The target is an EscE/YscE/SsaE family type III secretion system needle protein co-chaperone from Pseudomonadota.

Target sequence: MTRITQLEDILAEDEKGVTRDLLLERLRDAELKLRAQLRSPQMPGAYTALQRCVEASVSAQAVIETLWFRYHGNAPGRPNGGHGRSST

Starting minibinder sequence: MKKKKEEEEEEDEIRRAYEKFAIALERVKEDAEPISVENLDIVMMMVEIFEDASDALMREAGGDEEEEESFREMGEVAEELIEIVKRRKEEEQ

Backbone model:
Amino acid sequence: MTRITQLEDILAEDEKGVTRDLLLERLRDAELKLRAQLRSPQMPGAYTALQRCVEASVSAQAVIETLWFRYHGNAPGRPNGGHGRSST
Amino acid sequence: MKKKKEEEEEEDEIRRAYEKFAIALERVKEDAEPISVENLDIVMMMVEIFEDASDALMREAGGDEEEEESFREMGEVAEELIEIVKRRKEEEQ
């Protein structure tokens, strides 16, 4: 509660990446919808606005991934190699 | 020793990620008029994530004028976007 409160707390507790994946899924869905609109004919001003929305969605995803990685990215066995258990 | 380098890189990556997001939101705000109502809902979702972050960062930056200004601007951008979306939804009725 001393820094970035709710988002950092949620991601710090998210050892399995379930919350990370939920947030990324929403932002990726948004990104895909925006990019699909860019493939359609647009008024000139709308094209720029759509591009900016896409950039925002990509940047938001980067924040989520960077925060999650800060709390969990240095854990031994990140790729399941630390104890080598469920590799099937 | 080994922690100094890693801590600086991690903090720099987080700071850059927040800065990119704040800049991207500011650019969306600068050109919000052509944004459809459907896409404004997408912007609201992103703003919600960012608003929580900017408020907390502003409170904790204390003392560093440049950092504090940056986080204050992030919060202002989020509030302005919320107002724009709210106004646009009322006009679309």

All structures and outcomes here were computed rather than measured, with each effect judged by comparing predicted interfaces.

## Step 1

The binder mutations Arg27Lys, Ile49Leu and Ala56Gly left predicted binding unchanged, so the starting design remained the incumbent. In helix 1, Lys27 still lay against target Arg52, although the backbone hydrogen bond disappeared, as did binder Glu30's salt bridge to that arginine. In helix 2, Leu49 preserved the hydrophobic contact with target Leu27, and Gly56 gave up only marginal contacts.

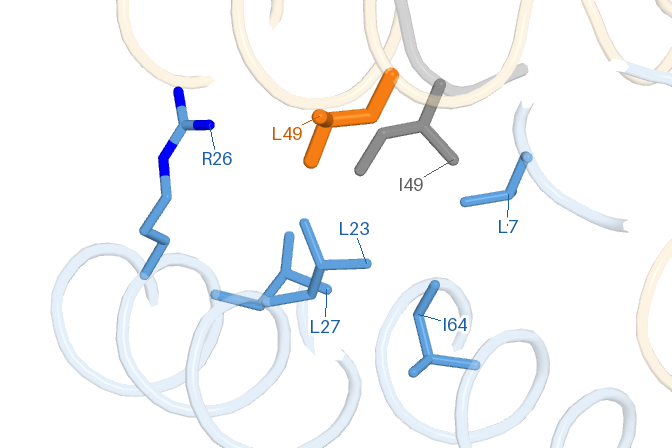
Ile49Leu is shown near target Leu7, Leu27 and Ile64, with the old side chain gray, the new one orange and target residues blue. The close-ups each come from a single predicted structure, whose polar contacts are dashed; only those that persist from model to model count as bonds in the text.

## Step 2

Glu10Asp and Ala56Asp were predicted to be tolerated, but were not kept. Shortening binder residue 10 removed faint contacts with target Arg70 and Asn74. Asp56, like the alanine, only grazed target Arg3, Ile4 and Thr5, so its charge probably escaped burial.

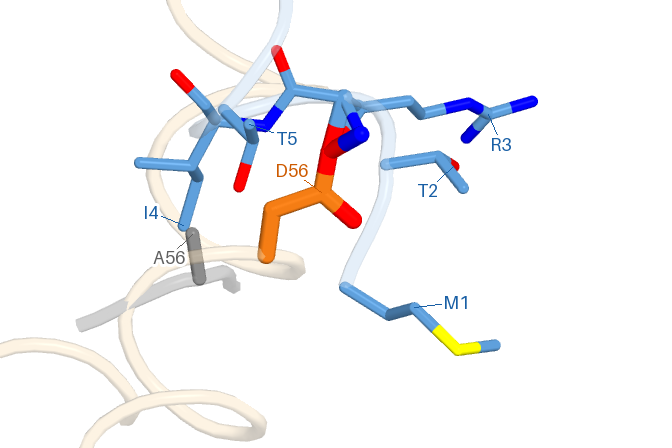
Ala56Asp is shown beside target Arg3, Ile4 and Thr5.

## Step 3

Phe21Tyr with Ala24Ile, both in helix 1, ranked lower than the incumbent. Binder Phe21 had covered target Ala56, Ser59 and Ala60; tyrosine gained a backbone hydrogen bond with Ser59 but left Ala56. Ile24 touched target Glu55 as well as Ala56. Small target residues let a helix approach closely, so added bulk at either position may have hindered the fit.

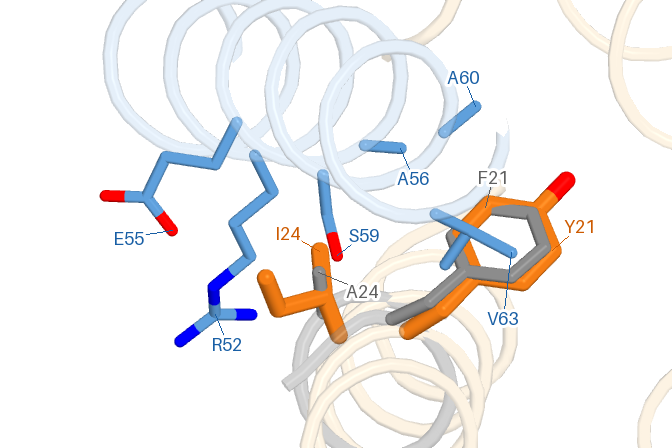
Phe21Tyr and Ala24Ile are shown with target Glu55, Ala56, Ser59 and Ala60.

## Step 4

Predicted binding was greatly reduced by Asn39Thr and Met46His in helix 2. Thr39 retained the hydrogen bond to target Gln37 but exchanged Leu34 for Leu50. Binder Met46 had nestled against target Leu27, Ala56 and Ser57; histidine hydrogen-bonded to Ser57 but shifted from Ala56 to Ala60. Burying a polar ring there may have cost more than the bond repaid, though the threonine could also have contributed.

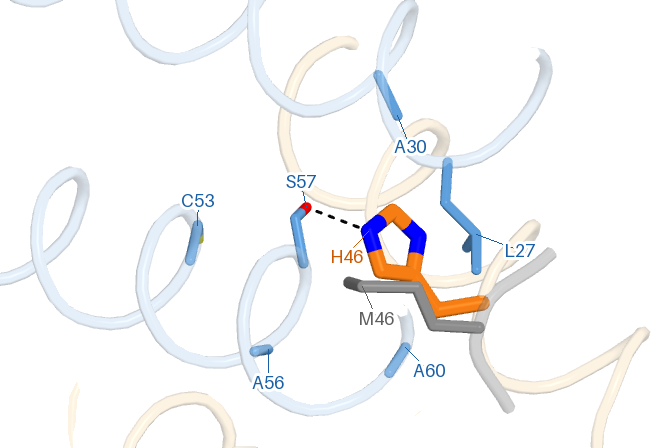
Met46His is shown among target Leu27, Ala56, Ser57 and Ala60.

## Step 5

Ala53Leu and Leu57Ala, also in helix 2, ranked level with the incumbent and were set aside. Binder Ala53 had only brushed target Ile4, whereas leucine reached Leu7 and Val63. Residue 57 stayed off the target in both forms. The contacts did not explain why the extra hydrophobic packing brought no gain.

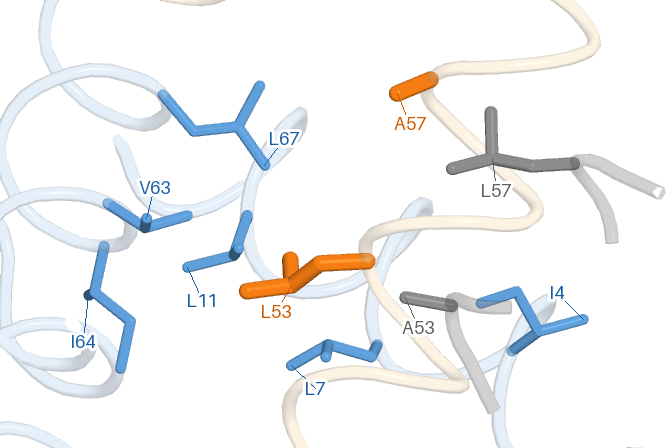
Ala53Leu and Leu57Ala are shown near target Ile4, Leu7 and Val63.

## Step 6

Ala24Met, Met46Lys and Ile49Phe were predicted to be severely damaging. The variant could not be placed reliably on the target, leaving only the old contacts as evidence. Binder Ala24 had faced target Ala56, and Met46 and Ile49 had shared target Leu27. A charge in this hydrophobic patch, or crowding from the methionine or phenylalanine, could account for the loss.

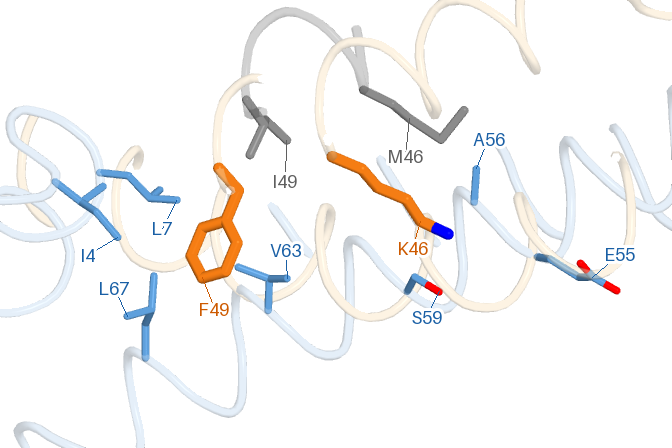
Met46Lys and Ile49Phe are shown with target Leu7, Ala56 and Val63, the variant laid onto the earlier design's pose.

## Step 7

With Pro34Tyr, Ile35Val and Glu60Asp, predicted binding was unchanged and the incumbent stood. At the end of helix 1, Tyr34 kept only Gly45 from the proline's contacts with target Gly45, Ala46 and Ala49. In the adjoining loop, the shorter Val35 loosened its hold on target Ala49 and Cys53, while Asp60, like the glutamate, found no lasting partner. The turn appeared forgiving.

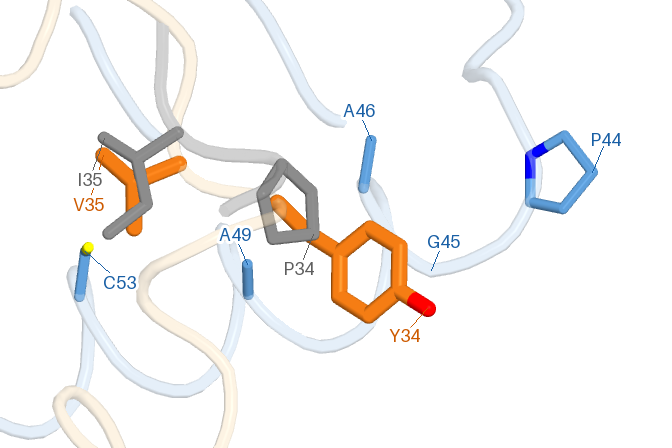
Pro34Tyr and Ile35Val are shown beside target Gly45, Ala46, Ala49 and Cys53.

## Step 8

Tyr18Trp, Phe21His and Asn39Asp ranked far lower, and their binding arrangement was uncertain. Binder Tyr18 had rested on target Val63 and Leu67, Phe21 had covered the surface around target Ala60, and Asn39 had hydrogen-bonded to target Gln37. A larger ring, a more polar ring and the loss of a hydrogen-bond donor were each plausible causes.

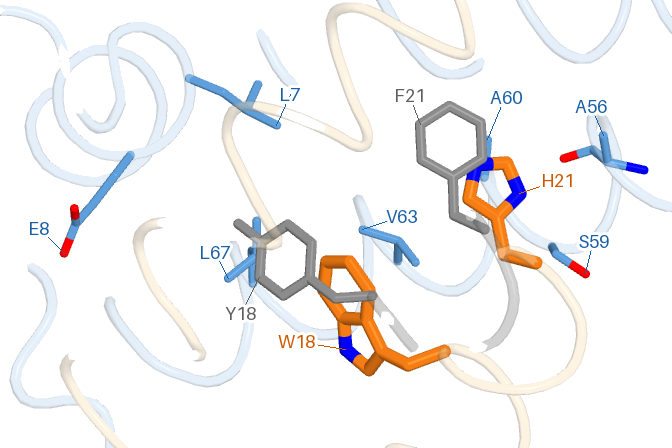
Phe21His and Tyr18Trp are shown with target Ala56, Ala60, Val63 and Leu67.

## Step 9

Glu13Asn, Glu30Asn and Leu57Tyr were predicted to be tolerated and went no further. Binder residue 13 still skimmed target Thr66, and residue 57 remained outside the interface. Neutral Asn30 lost the salt bridge to target Arg52, which again looked dispensable, although a new bridge between binder Glu60 and target Arg70 may have compensated.

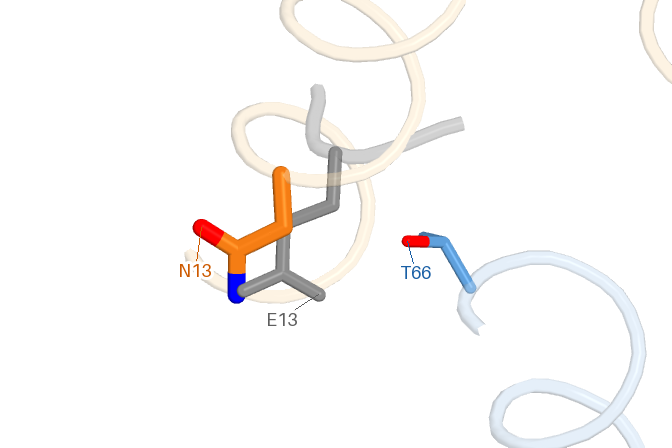
Glu13Asn is shown beside target Thr66.

## Step 10

The combination of Phe21Leu, Arg27Val and Met46Phe reduced predicted binding. Leu21 met the same target residues as the phenylalanine, but with a smaller, branched surface. Val27 stayed against target Arg52 without the backbone hydrogen bond. Phe46 kept the methionine's partners and added target Ala30 and Leu34. Since position 46 gained coverage, the helix 1 mutations were the likelier cause, though neither was tested alone.

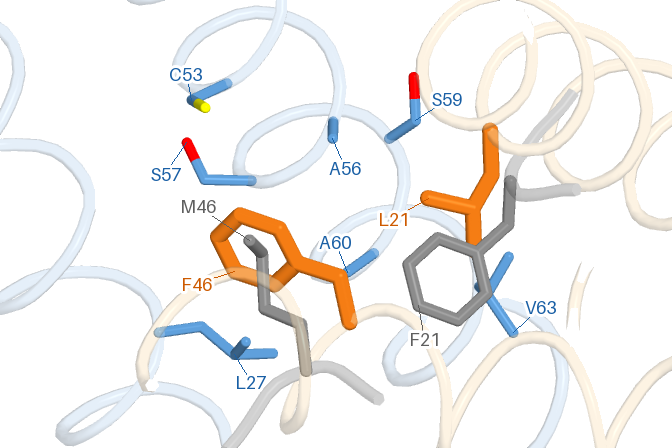
Met46Phe and Phe21Leu are shown with target Leu27, Ala56, Ser57, Ser59 and Ala60.

## Step 11

Leu25His, Val43Ile and Glu60Asp ranked far below the incumbent, with no trustworthy placement on the target. Glu60Asp had been tolerated in step 7, which pointed toward the other mutations. Binder Leu25 and Val43 had only fringed target Ala56 and Cys53, respectively, so direct contacts explained little. Disturbed packing between the binder's own helices was one possibility.

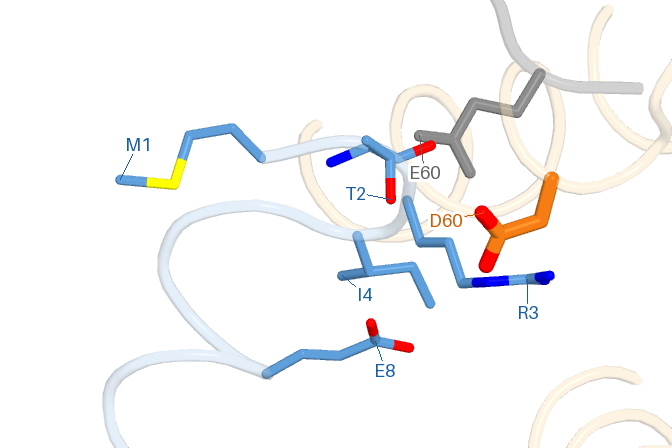
Glu60Asp is shown near target Arg3, Ile4 and Glu8, the variant laid onto the earlier design's pose.

## Step 12

Phe21Val, Ala24Leu and Leu25Val sharply reduced predicted binding, and the complex could not be modelled with confidence. All belonged to the stretch of helix 1 facing target Ala56. Shrinking residue 21 while enlarging residue 24 may have spoiled the match to that shallow surface, and branched valines also suit helices less well than leucine.

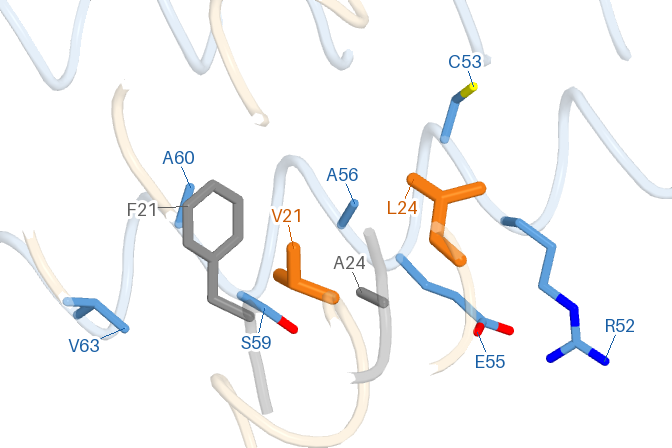
Ala24Leu and Phe21Val are shown with target Glu55, Ala56, Ser59 and Ala60.

## Step 13

Ile14Leu and Glu60Leu improved predicted binding, and this variant became the incumbent. In helix 1, Leu14 kept target Thr66 and Leu67 but released Arg70. Leu60 in helix 2 now leaned against that arginine, where the glutamate had made no consistent contact. Arginine's hydrocarbon stem can support such packing. Binder Ile49 also reached target Ile64, while binder Tyr18 drew back from Val63, suggesting a small resettling that neither mutation could claim alone.

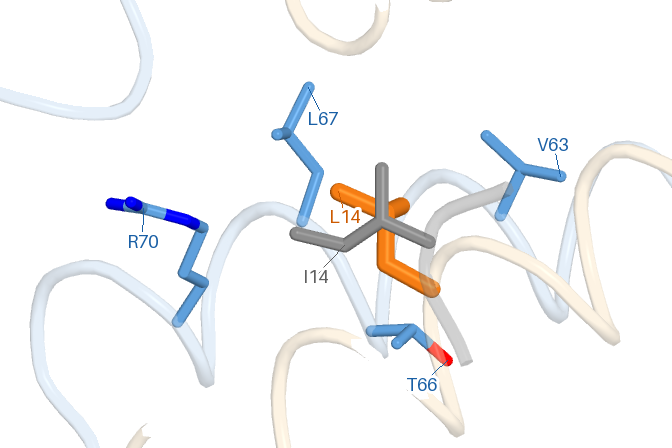
Ile14Leu is shown with target Val63, Thr66, Leu67 and Arg70.

## Step 14

Glu30His and Glu48Ser ranked alongside the new incumbent and were not adopted. His30 gave up the salt bridge to target Arg52, and binder Arg27 and Asp31 also lost interactions with it. Ser48 gained only a glancing contact with target Ile4. The bonds around target Arg52 again seemed to matter little, perhaps because water competes well for exposed charges.

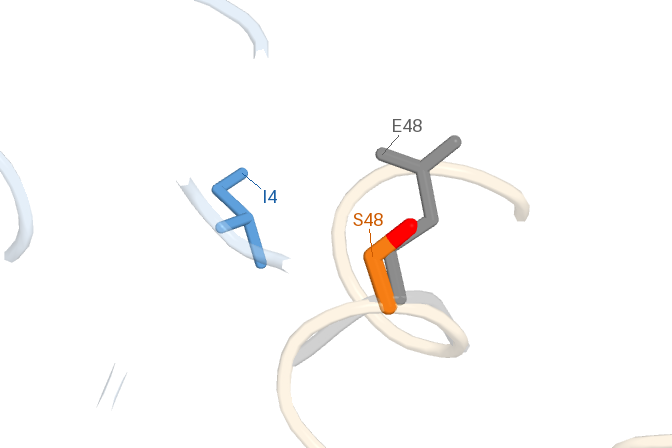
Glu48Ser is shown near target Ile4.

## Step 15

Tyr18Glu with Val43Trp was predicted to be highly damaging, and no dependable complex emerged. In the incumbent, binder Tyr18 and Val43 made only slight contact with target Val63 and Cys53, respectively. Glutamate may have put charge too near a hydrophobic surface, or tryptophan may have lacked room. Both positions had already featured in large losses, always alongside other mutations.

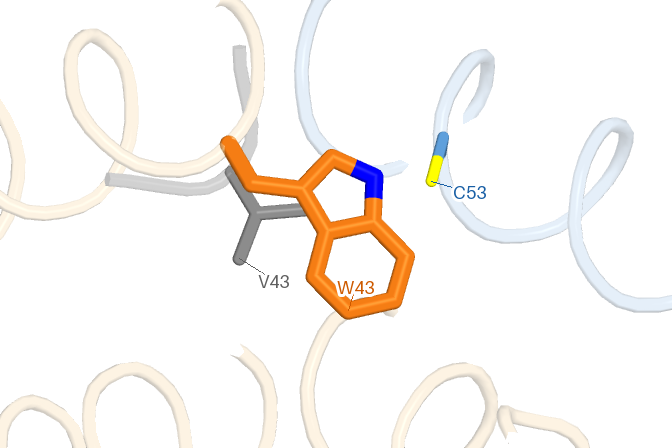
Val43Trp is shown beside target Cys53.

## Step 16

Pro34Glu, Met46Phe and Glu68Arg were predicted to be advantageous, and all were carried into the next incumbent. Binder Met46 had by now been touching target Ala56 and Ser57; phenylalanine held these and added Leu27 and Cys53. Glu34 retained only target Gly45, and Arg68 in helix 3 stayed clear of the target. The salt bridge and backbone hydrogen bond to target Arg52 vanished.

Better hydrophobic filling by Phe46 was the most plausible explanation. However, it was never tested alone, and it had not secured a gain in step 10.

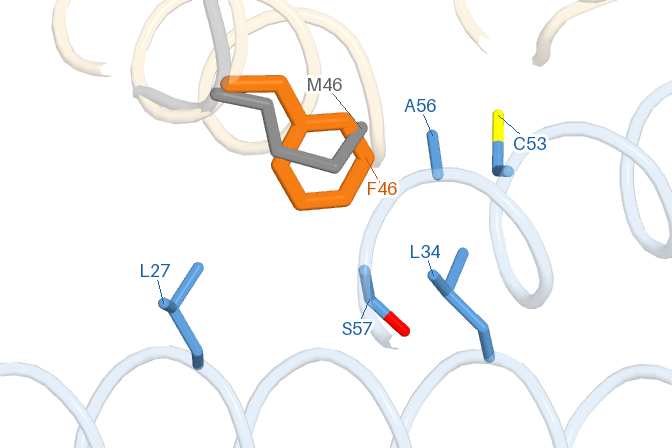
Met46Phe is shown among target Leu27, Cys53, Ala56 and Ser57.

## Step 17

Glu11Asp and Ile42Asp left predicted binding unchanged and were dropped. Asp11 preserved the glutamate's salt bridge to target Arg70. In helix 2, Asp42 kept target Ala30 but traded Leu34 for a salt bridge with Lys33, while binder Phe46 shifted toward Ala30 and Leu34. The charge was probably acceptable because it had a partner and a neighbor covered the vacated surface.

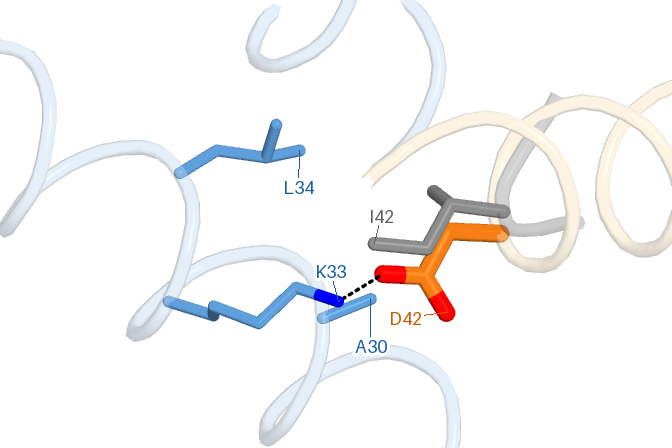
Ile42Asp is shown with target Ala30, Lys33 and Leu34.

## Step 18

Asp31Arg, Ile49Val and Ala53Asp ranked much lower. Arg31 kept target Ala49 and added Thr48, but brought positive charge near target Arg52. The shorter Val49 exchanged target Leu27 and Ile64 for Leu7 and Leu23, and binder Met45 lost target Arg26 and Leu27. Asp53 placed a charge near target Leu7, where leucine had been tolerated. Weakened hydrophobic packing along helix 2 was a likely cause, though repulsion could have contributed.

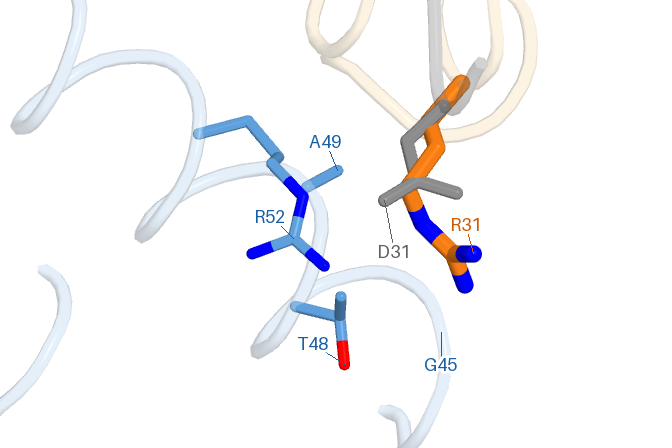
Asp31Arg is shown with target Thr48, Ala49 and Arg52.

## Step 19

Lys20Arg, Ala24Ser and Asp31Leu, all in helix 1, were predicted to be tolerated, leaving the incumbent in place. Arg20, like the lysine, just reached target Ser59. Ser24 still sat against target Ala56, consistent with a preference for small residues there. Leu31 extended beyond target Ala49 to Thr48 and Arg52, and the polar bonds to Arg52 returned without benefit.

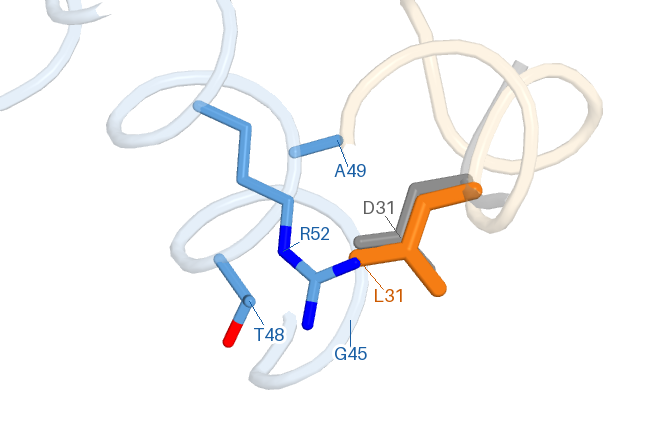
Asp31Leu is shown with target Thr48, Ala49 and Arg52.

## What the target wants from a binder

The best design came from step 16. It carried Ile14Leu, Pro34Glu, Met46Phe, Glu60Leu and Glu68Arg, ranked higher than the start, and had a confidently predicted interface.

Final sequence: MKKKKEEEEEEDELRRAYEKFAIALERVKEDAEEISVENLDIVMMFVEIFEDASDALMRLAGGDEEERESFREMGEVAEELIEIVKRRKEEEQ

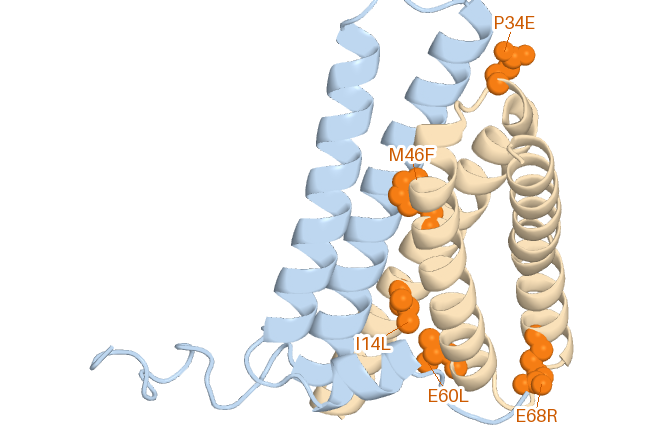
The final complex is shown with the target pale blue, the binder pale orange and side chains that differ from the start as orange spheres.

The predictions favored close hydrophobic packing by two binder helices, although grouped mutations left individual effects uncertain. On helix 1, they favored Phe21 over target Ser59, Ala60 and Val63, and a small residue at 24 opposite target Ala56. On helix 2, they favored phenylalanine at 46 against target Leu27, Cys53, Ala56 and Ser57, flanked by Met45 and an isoleucine or leucine at 49. Leucines at 14 and 60 were favored together near target Leu67 and Arg70.

Polar contacts lay around this center. Binder Asn39 hydrogen-bonded to target Gln37, and either acidic residue at 11 paired with target Arg70. Binder positions 30, 34 and 57 accepted varied side chains, and the salt bridge to target Arg52 brought no evident predicted benefit.

The predictions argued against polar or charged residues at binder position 46, bulk at 24, and replacing Phe21. More tentatively, they discouraged arginine at 31, aspartate at 53, and valine or phenylalanine at 49. They also favored retaining Tyr18, Leu25, Asn39 and Val43, since every variant that altered one of these ranked far lower.